# An antibody Fv against acyl carrier protein NodF

The target was NodF from Hoeflea marina: MRNQEIFETTRRIIAERAELDPASITHDTALADLDIHSLDLTEIIFDIEESFNIEVELDTVAAWEKLKTVDNIVALVAVLTGKDA

The starting heavy (HC) and light (LC) chains, each numbered sequentially: VH: EVQLVQSGAEVKKPGESLKISCKGSGYTFTDARIGWVRQMPGEGLEWLGIISPETSFTKYSPSFQGQVTISVDKSINTAYLHWSSLKASDTAMYFCARVPRGPTKSRSSGLVMAPWGQGTLVTVSS VL: EIQMTQSPSTLSASVGDRVTITCRASQSVGDVLAWYQQKPGKAPKLLIYKASTLHSGVPSRFSASGSGTEFTLTISGLQPDDFATYYCQQLFSSNFAFGQGTKVEIK

Predicted complex (target, then binder):
């Protein structure tokens, strides 16, 4: 399933940066709880963009505030990949 | 020593095509991204776009989308900037720069552009 | 698209002066901001990354601070080698925009 593939890729990327077991990351995991500072999130998003060949716009305060949980990222990627189909 | 070496200066006429190059050495070329920057005569630095050599994934500045093509040949550690039809307003110095990927444990590292190539002067005049 | 605005555009100073250059972002860029020095005919040289971290080999008279939308670069005890143009750059969003530059000239 496409959303499950997006979730699995997203949690692998995040787990690598946070040095966590991927299994400890769920849809509802808050990014702030993973001790990731702003630079790490920027790199995480870039890795996701490259993995799915999409462009994620992060140049507004509203965009950053919407990316609070893993599921927020998954939902955004799902919309962007659907538009590129 | 990590180096980026750019192709030599170019003098072209409007409407001609041009491809300039940026060759990386002293590091694993696919471990970092390559960014391109324009500087028009007497003016500041302008971001053009970035490429990931491993995947050829590119992102362009919105101002330059569709005006120039960024590409890479990772077998020869070289990135390119390509115009299909030059305009006089393309007259500028063009720089490439290495944009390292943050390492996995890089909580103290920042995105950065270093080192830079020496620049390629492109002059477009009739 | 994030806009980066530097001030002043030109700054006249003497050797030994303390100079401060300001960079403002139209939206928050966190601490994902770099400073560069450029001399005529040369490629830019990295000074500061992550808003305040000195790049290897950069003299300690250079310092920087800020986060979010407002950033400063300070040169304490200006030297002859420091007369150049300085640029900030945000690397937070995909449009890695530069400020317009600040030229530091001999008074």
């Amino acid at each position: 399933m496409r959303n499950q593939e997006i979730f699995e890729t997203t949690r692998r990327i995040i787990a690598e940066r946070a040095e966590l077991d991927p299994a400890s990351i769920t849809h509802d995991t808050a990014l702030a709880d993973l001790d990731i500072h702003s630079l790490d999130l920027t790199e995480i998003i870039f890795d996701i963009e490259e993995s799915f060949n999409i462009e994620v716009e992060l140049d507004t305060v509203a965009a950053w505030e919407k990316l609070k949980t893993v599921d927020n990222i998954v939902a955004l990627v799902a919309v962007l990949t659907g538009k590129d189909a | 020593e990590v180096q980026l070496v750019q192709s030599g200066a170019e003098v072209k006429k409007p409407g001609e095509s041009l491809k300039i190059s940026c060759k990386g050495s002293g590091y694993t070329f696919t471990d970092a991204r390559i960014g391109w920057v324009r500087q028009m005569p007497g003016e500041g630095l302008e971001w053009l776009g970035i490429i990931s050599p491993e995947t050829s994934f590119t992102k362009y500045s919105p101002s330059f989308q569709g005006q120039v093509t960024i590409s890479v040949d990772k077998s020869i550690n070289t990135a390119y900037l390509h115009w299909s039809s030059l305009k006089a307003s393309d007259t500028a110095m063009y720089f490439c720069a290495r944009v390292p990927r943050g390492p996995t444990k890089s909580r103290s590292s920042g995105l950065v552009m270093a080192p830079w190539g020496q620049g390629t002067l492109v002059t477009v005049s009739s | 698209e994030i806009q980066m605005t530097q001030s002043p555009s030109t700054l006249s100073a003497s050797v030994g002066d303390r100079v401060t250059i300001t960079c403002r972002a139209s939206q928050s860029v966190g601490d994902v901001l770099a400073w560069y020095q450029q001399k005529p005919g040369k490629a830019p040289k990295l000074l500061i990354y992550k808003a305040s971290t000195l790049h290897s080999g950069v003299p300690s008279r250079f310092s920087a601070s800020g986060s979010g939308t407002e950033f400063t670069l300070t040169i304490s005890g200006l030297q002859p080698d420091d007369f150049a143009t300085y640029y900030c750059q945000q690397l937070f969003s995909s449009n890695f925009a530069f400020g317009q530059g600040t030229k530091v000239e001999i008074k």

All structures and binding outcomes here were predicted, and none was tested experimentally.

## The heavy chain and the acidic helix

The first mutant combined HC Ser52 to Asn, HC Arg101 to Pro and LC Leu91 to Pro. One would expect it to bind more weakly than the starting design, which remained the baseline. HC Asn52 hydrogen-bonded to the target's Glu50, but proline in CDR-H3 gave up salt bridges to the target's Asp47 and Glu50, a likely cost against so acidic a helix.

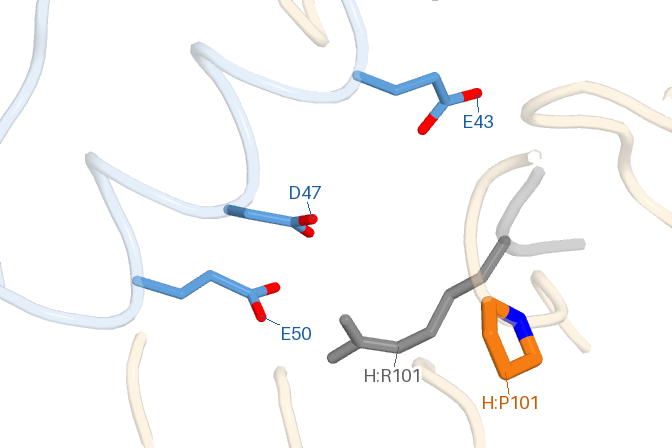
HC Arg101 to Pro near Glu43, Asp47 and Glu50, with the old side chain gray, the new one orange and target residues blue. In every panel, a dashed line is a polar contact in that particular model; the text follows the consensus of the predictions, so the two can differ.

HC Thr55 to Ile, HC Lys59 to His and LC Ser94 to Ala probably left the binder holding less tightly. The pose changed, and CDR-H2 lost both its HC Thr55 hydrogen bond to the target's Glu50 and its HC Lys59 salt bridge to Glu49. Isoleucine cannot donate that bond, and histidine is shorter than lysine and mostly neutral.

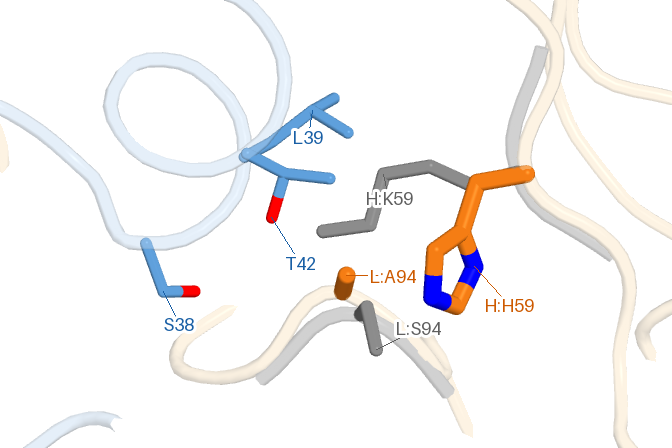
HC Lys59 to His and LC Ser94 to Ala near target Ser38, Leu39 and Thr42, with the old binder overlaid on the new pose.

With HC Ile50 to Gly, HC Ser52 to Tyr and HC Arg101 to Pro, the mutant looked like a far worse binder in the model. No reliable pose emerged. Removing the isoleucine that lay against the target's Phe46, along with the arginine's charge, plausibly undermined the site.

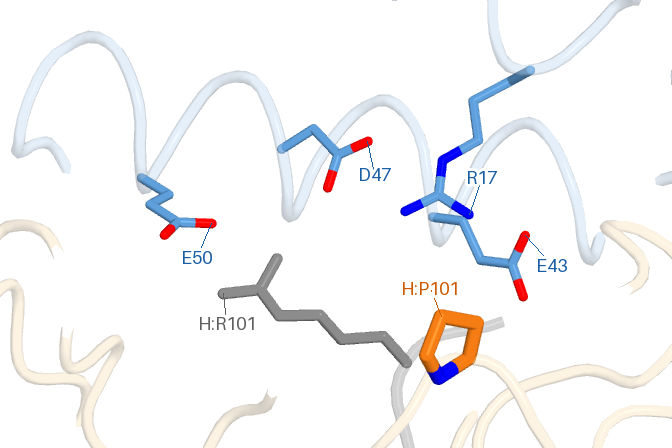
HC Arg101 to Pro with target Arg17, Glu43, Asp47 and Glu50.

Predicted binding after HC Pro100 to Ser, LC Lys50 to His and LC Ser93 to Thr was reduced. LC His50 reached the target's Leu39, but LC Thr93 only grazed Asp59, where serine had packed. HC Gly102 lost its backbone hydrogen bonds to the target's Arg17 and Glu43, perhaps because the nearby proline had braced CDR-H3.

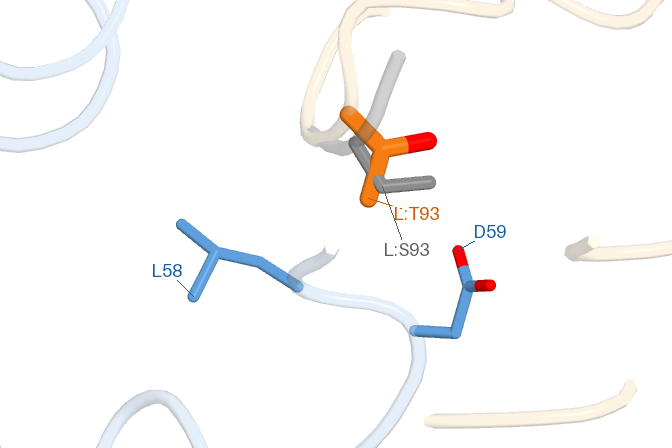
LC Ser93 to Thr beside target Leu58 and Asp59.

HC Arg33 to Pro, HC Lys105 to Arg and HC Gly110 to Pro loosened the predicted hold. HC Arg105 gained a salt bridge to the target's Asp35 and hydrogen bonds to its backbone. However, CDR-H1 lost its salt bridges to the target's Glu43 and Asp47 and most of its contact with Phe46.

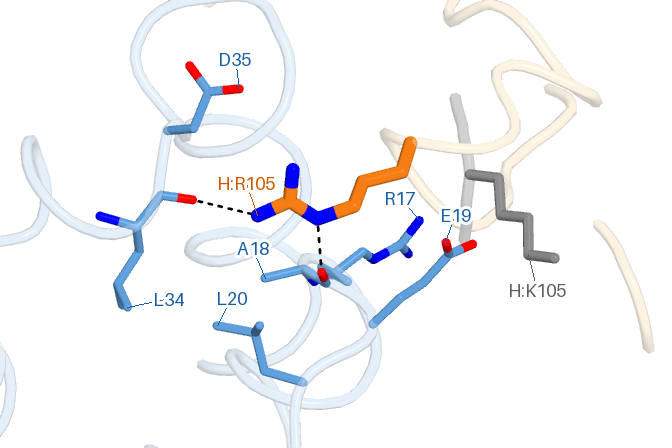
HC Lys105 to Arg among target Arg17, Ala18, Glu19, Leu34 and Asp35.

One would expect the mutant with HC Arg33 to Leu, HC Phe57 to Tyr and LC Asp31 to Lys to bind about as tightly as the baseline, which was retained. Leucine forfeited the same salt bridges but, unlike proline, stayed against the target's Phe46. That packing, with a new hydrogen bond from HC Tyr57 to the target's Ile54 backbone, may have compensated.

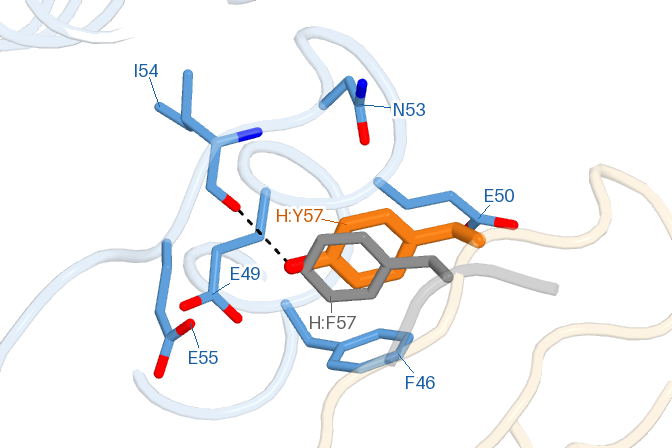
HC Phe57 to Tyr with target Phe46, Glu49, Glu50, Asn53 and Ile54.

HC Thr55 to His, HC Phe57 to Tyr and HC Leu111 to Tyr probably weakened binding. HC Tyr57 made the same backbone bond, and HC Tyr111 reached the target's Leu39. But HC position 55 again lost its hydrogen bond to the target's Glu50, and HC Arg107 came close to the like-charged target Arg17.

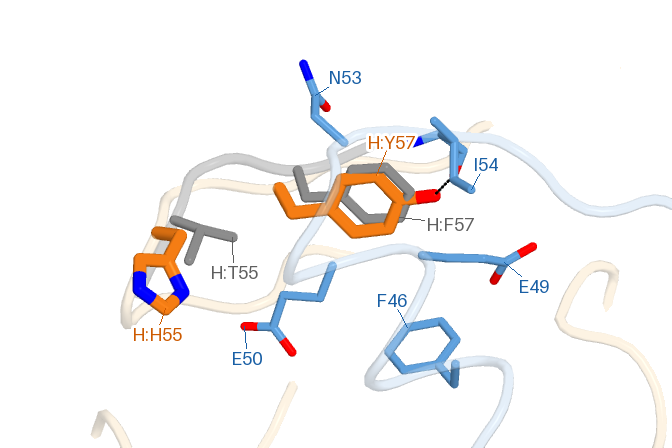
HC Phe57 to Tyr and HC Thr55 to His near target Phe46, Glu49 and Glu50.

The mutant carrying HC Arg33 to Val, HC Arg107 to Leu and LC Ser94 to Met looked far worse in the prediction, with no dependable pose. The arginines had engaged the target's acidic helix and His37, respectively. Valine may be too short to reach Phe46 as leucine had, though no replacement could be singled out.

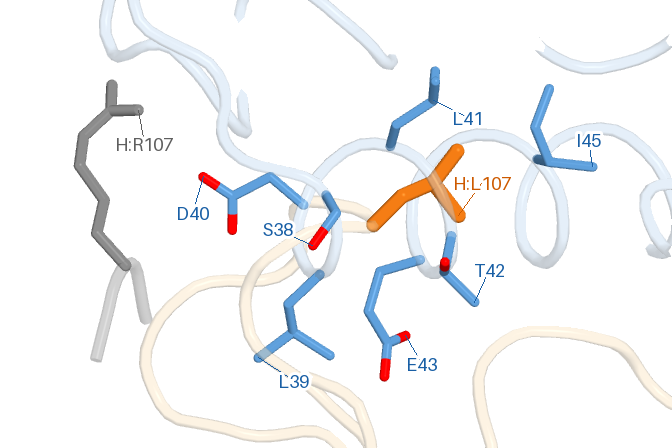
HC Arg107 to Leu, overlaid on the earlier pose, near target Ser38, Leu39, Thr42 and Glu43.

Modelled binding fell after HC Phe57 to Leu, HC Pro103 to Lys and LC Phe92 to Val. Leucine kept the target's Glu49 and Glu50 but lost Asn53 and Ile54, suggesting that a ring covers this helix end better. LC Val92 still met the target's Trp64, and HC Lys103 made only glancing contacts.

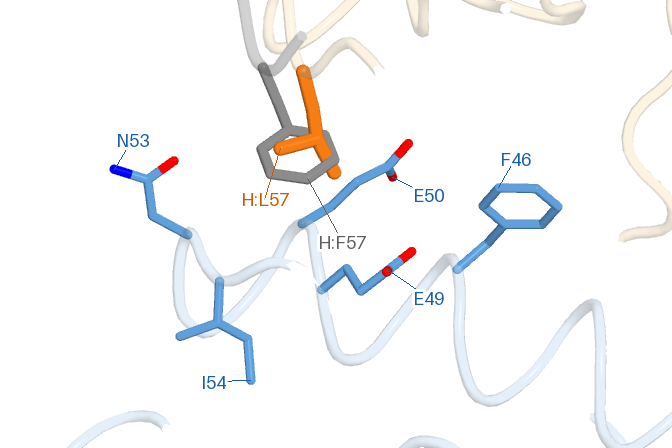
HC Phe57 to Leu with target Phe46, Glu49, Glu50, Asn53 and Ile54.

## CDR-H3 and the light-chain edge

HC Arg107 to Ser, LC Thr53 to Ile and LC Phe96 to Tyr tightened the predicted hold, and this mutant became the baseline. The contacts did not readily explain why: serine gave up the target's His37, isoleucine made no steady contact, and tyrosine merely brushed Phe46. CDR-H3 gained a backbone hydrogen bond from HC Lys105 to the target's Arg17, but so had the preceding, weaker mutant.

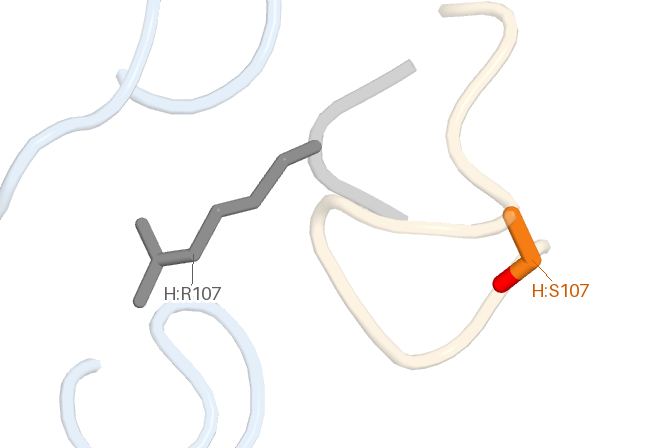
HC Arg107 to Ser, with the old binder overlaid on the new pose and no target residue near enough to draw.

One would expect HC Pro103 to Met, LC Ser28 to Met and LC Tyr96 to Trp to weaken binding relative to this baseline. LC Met28 settled against the target's Val61, but LC Trp96 lost the light touch on Phe46. CDR-H3 shed contacts with the target's Glu19 and Asp35, possibly for want of the rigid proline.

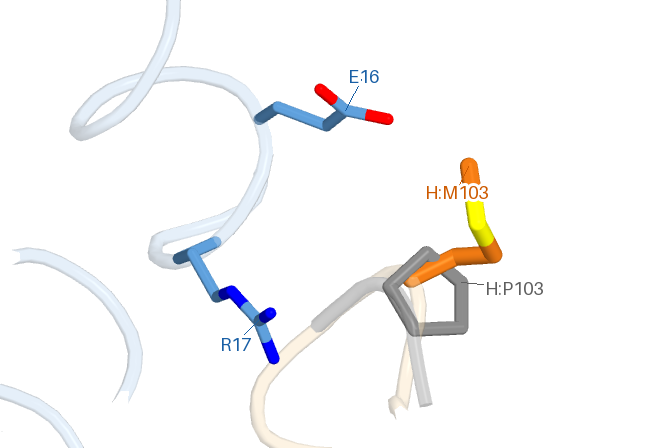
HC Pro103 to Met beside target Glu16 and Arg17.

HC Ser52 to Asp, HC Ser109 to Thr and LC Phe92 to Pro probably left binding much weaker. LC Pro92 still lay against the target's Trp64, and HC Thr109 gained a backbone bond to Glu43. The likeliest culprit was the CDR-H2 aspartate, which put a negative charge beside the target's Glu50, where serine had formed a hydrogen bond.

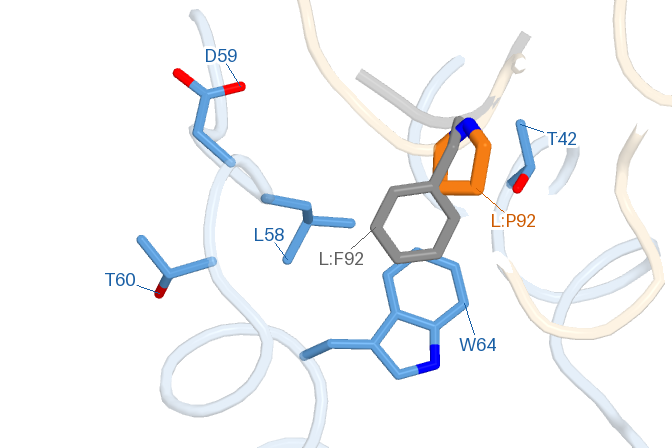
LC Phe92 to Pro with target Thr42, Leu58, Asp59, Thr60 and Trp64.

With HC Phe57 to Trp, HC Ser109 to Gly and LC Ser28 to Gly, the mutant looked like a worse binder computationally. Tryptophan covered the same target residues as phenylalanine. CDR-H3 lost hydrogen bonds to the target's Glu19 and Asp35, perhaps because glycine made the loop more mobile.

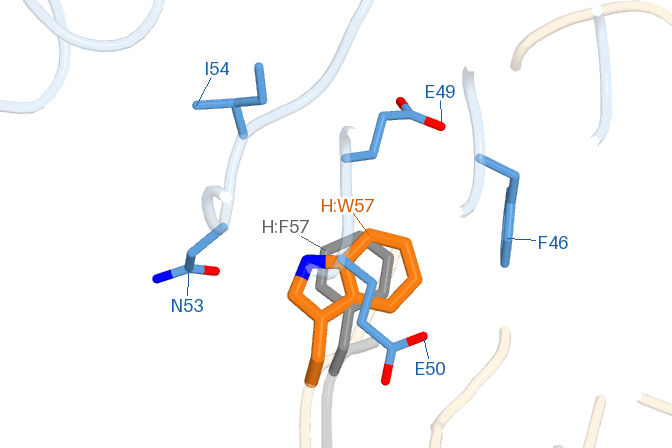
HC Phe57 to Trp against target Phe46, Glu49, Glu50 and Asn53.

Predicted binding after HC Ser109 to Gln, LC Gly30 to Phe and LC Phe92 to Ile was improved, and the mutant became the baseline. In CDR-L1, the new ring lay against the target's Ser38 and Trp64, where glycine had only skimmed Ser38. In CDR-L3, isoleucine kept Trp64 and added Thr42. This broader nonpolar cover plausibly helped, although HC Ser108 also gained a hydrogen bond to the target's Arg17. The glutamine made little contact.

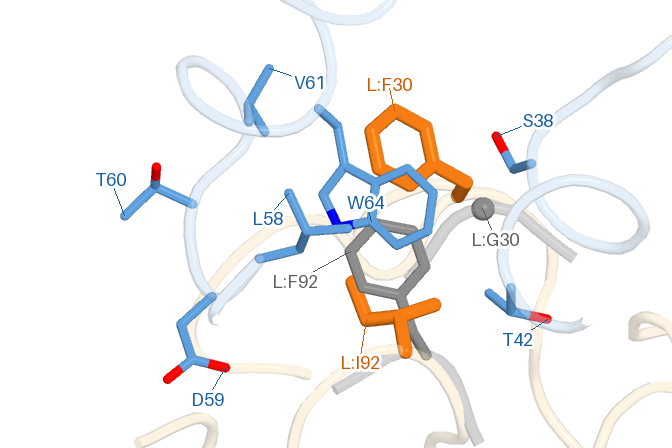
LC Phe92 to Ile and LC Gly30 to Phe around target Ser38, Thr42 and Trp64.

HC Gly102 to Trp, HC Gly110 to Thr and LC Asp31 to Gln greatly loosened the modelled hold. HC Trp102 kept its backbone bond to the target's Arg17, but the other two positions lost their light contacts. HC Ser108 let go of Arg17, and HC Leu111 of Phe46. The glycines may have allowed a CDR-H3 shape that larger residues could not adopt.

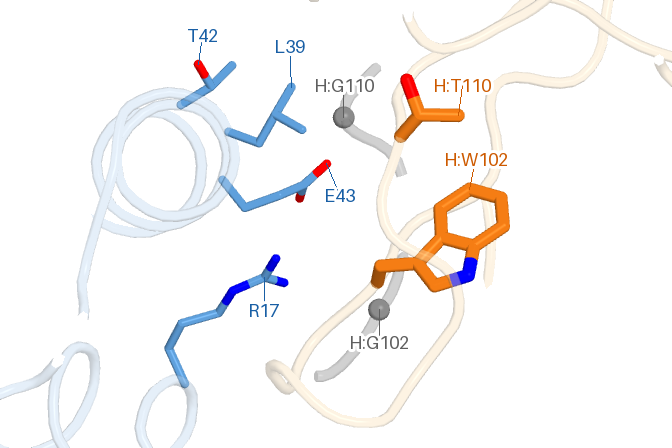
HC Gly102 to Trp and HC Gly110 to Thr near target Arg17, Leu39, Thr42 and Glu43.

## What NodF asks of a binder

The best design, predicted to bind far better than the start, carried HC Ser107 and Gln109 with LC Phe30, Ile53, Ile92 and Tyr96: VH: EVQLVQSGAEVKKPGESLKISCKGSGYTFTDARIGWVRQMPGEGLEWLGIISPETSFTKYSPSFQGQVTISVDKSINTAYLHWSSLKASDTAMYFCARVPRGPTKSSSQGLVMAPWGQGTLVTVSS VL: EIQMTQSPSTLSASVGDRVTITCRASQSVFDVLAWYQQKPGKAPKLLIYKASILHSGVPSRFSASGSGTEFTLTISGLQPDDFATYYCQQLISSNYAFGQGTKVEIK

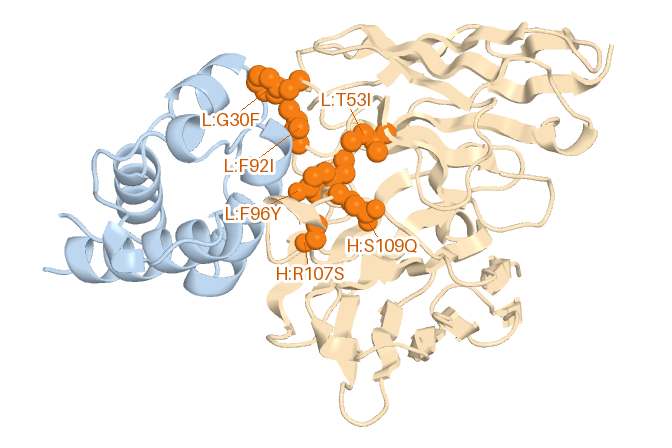
The complete complex, with the target pale blue, the binder pale orange and side chains changed from the start as orange spheres.

Since replacements always came in groups, individual preferences remain inferences. Against the target's Glu43, Asp47, Glu49 and Glu50, the predictions favor positive charges at HC Arg33, Lys59 and Arg101, and small hydroxyl donors at HC Ser52 and Thr55. Leucine at HC position 33 was tolerated in one combination. They also favor covering the target's Phe46 with HC Ile50, Phe57 and Leu111, and its Trp64 with nonpolar LC Phe30 and Ile92, while CDR-H3 holds Arg17, Glu19 and Asp35.

The predictions argue against an acid beside the target's Glu50, proline at HC position 101, losing the hydroxyl at HC position 55, and replacing the glycines and prolines that appear to shape CDR-H3.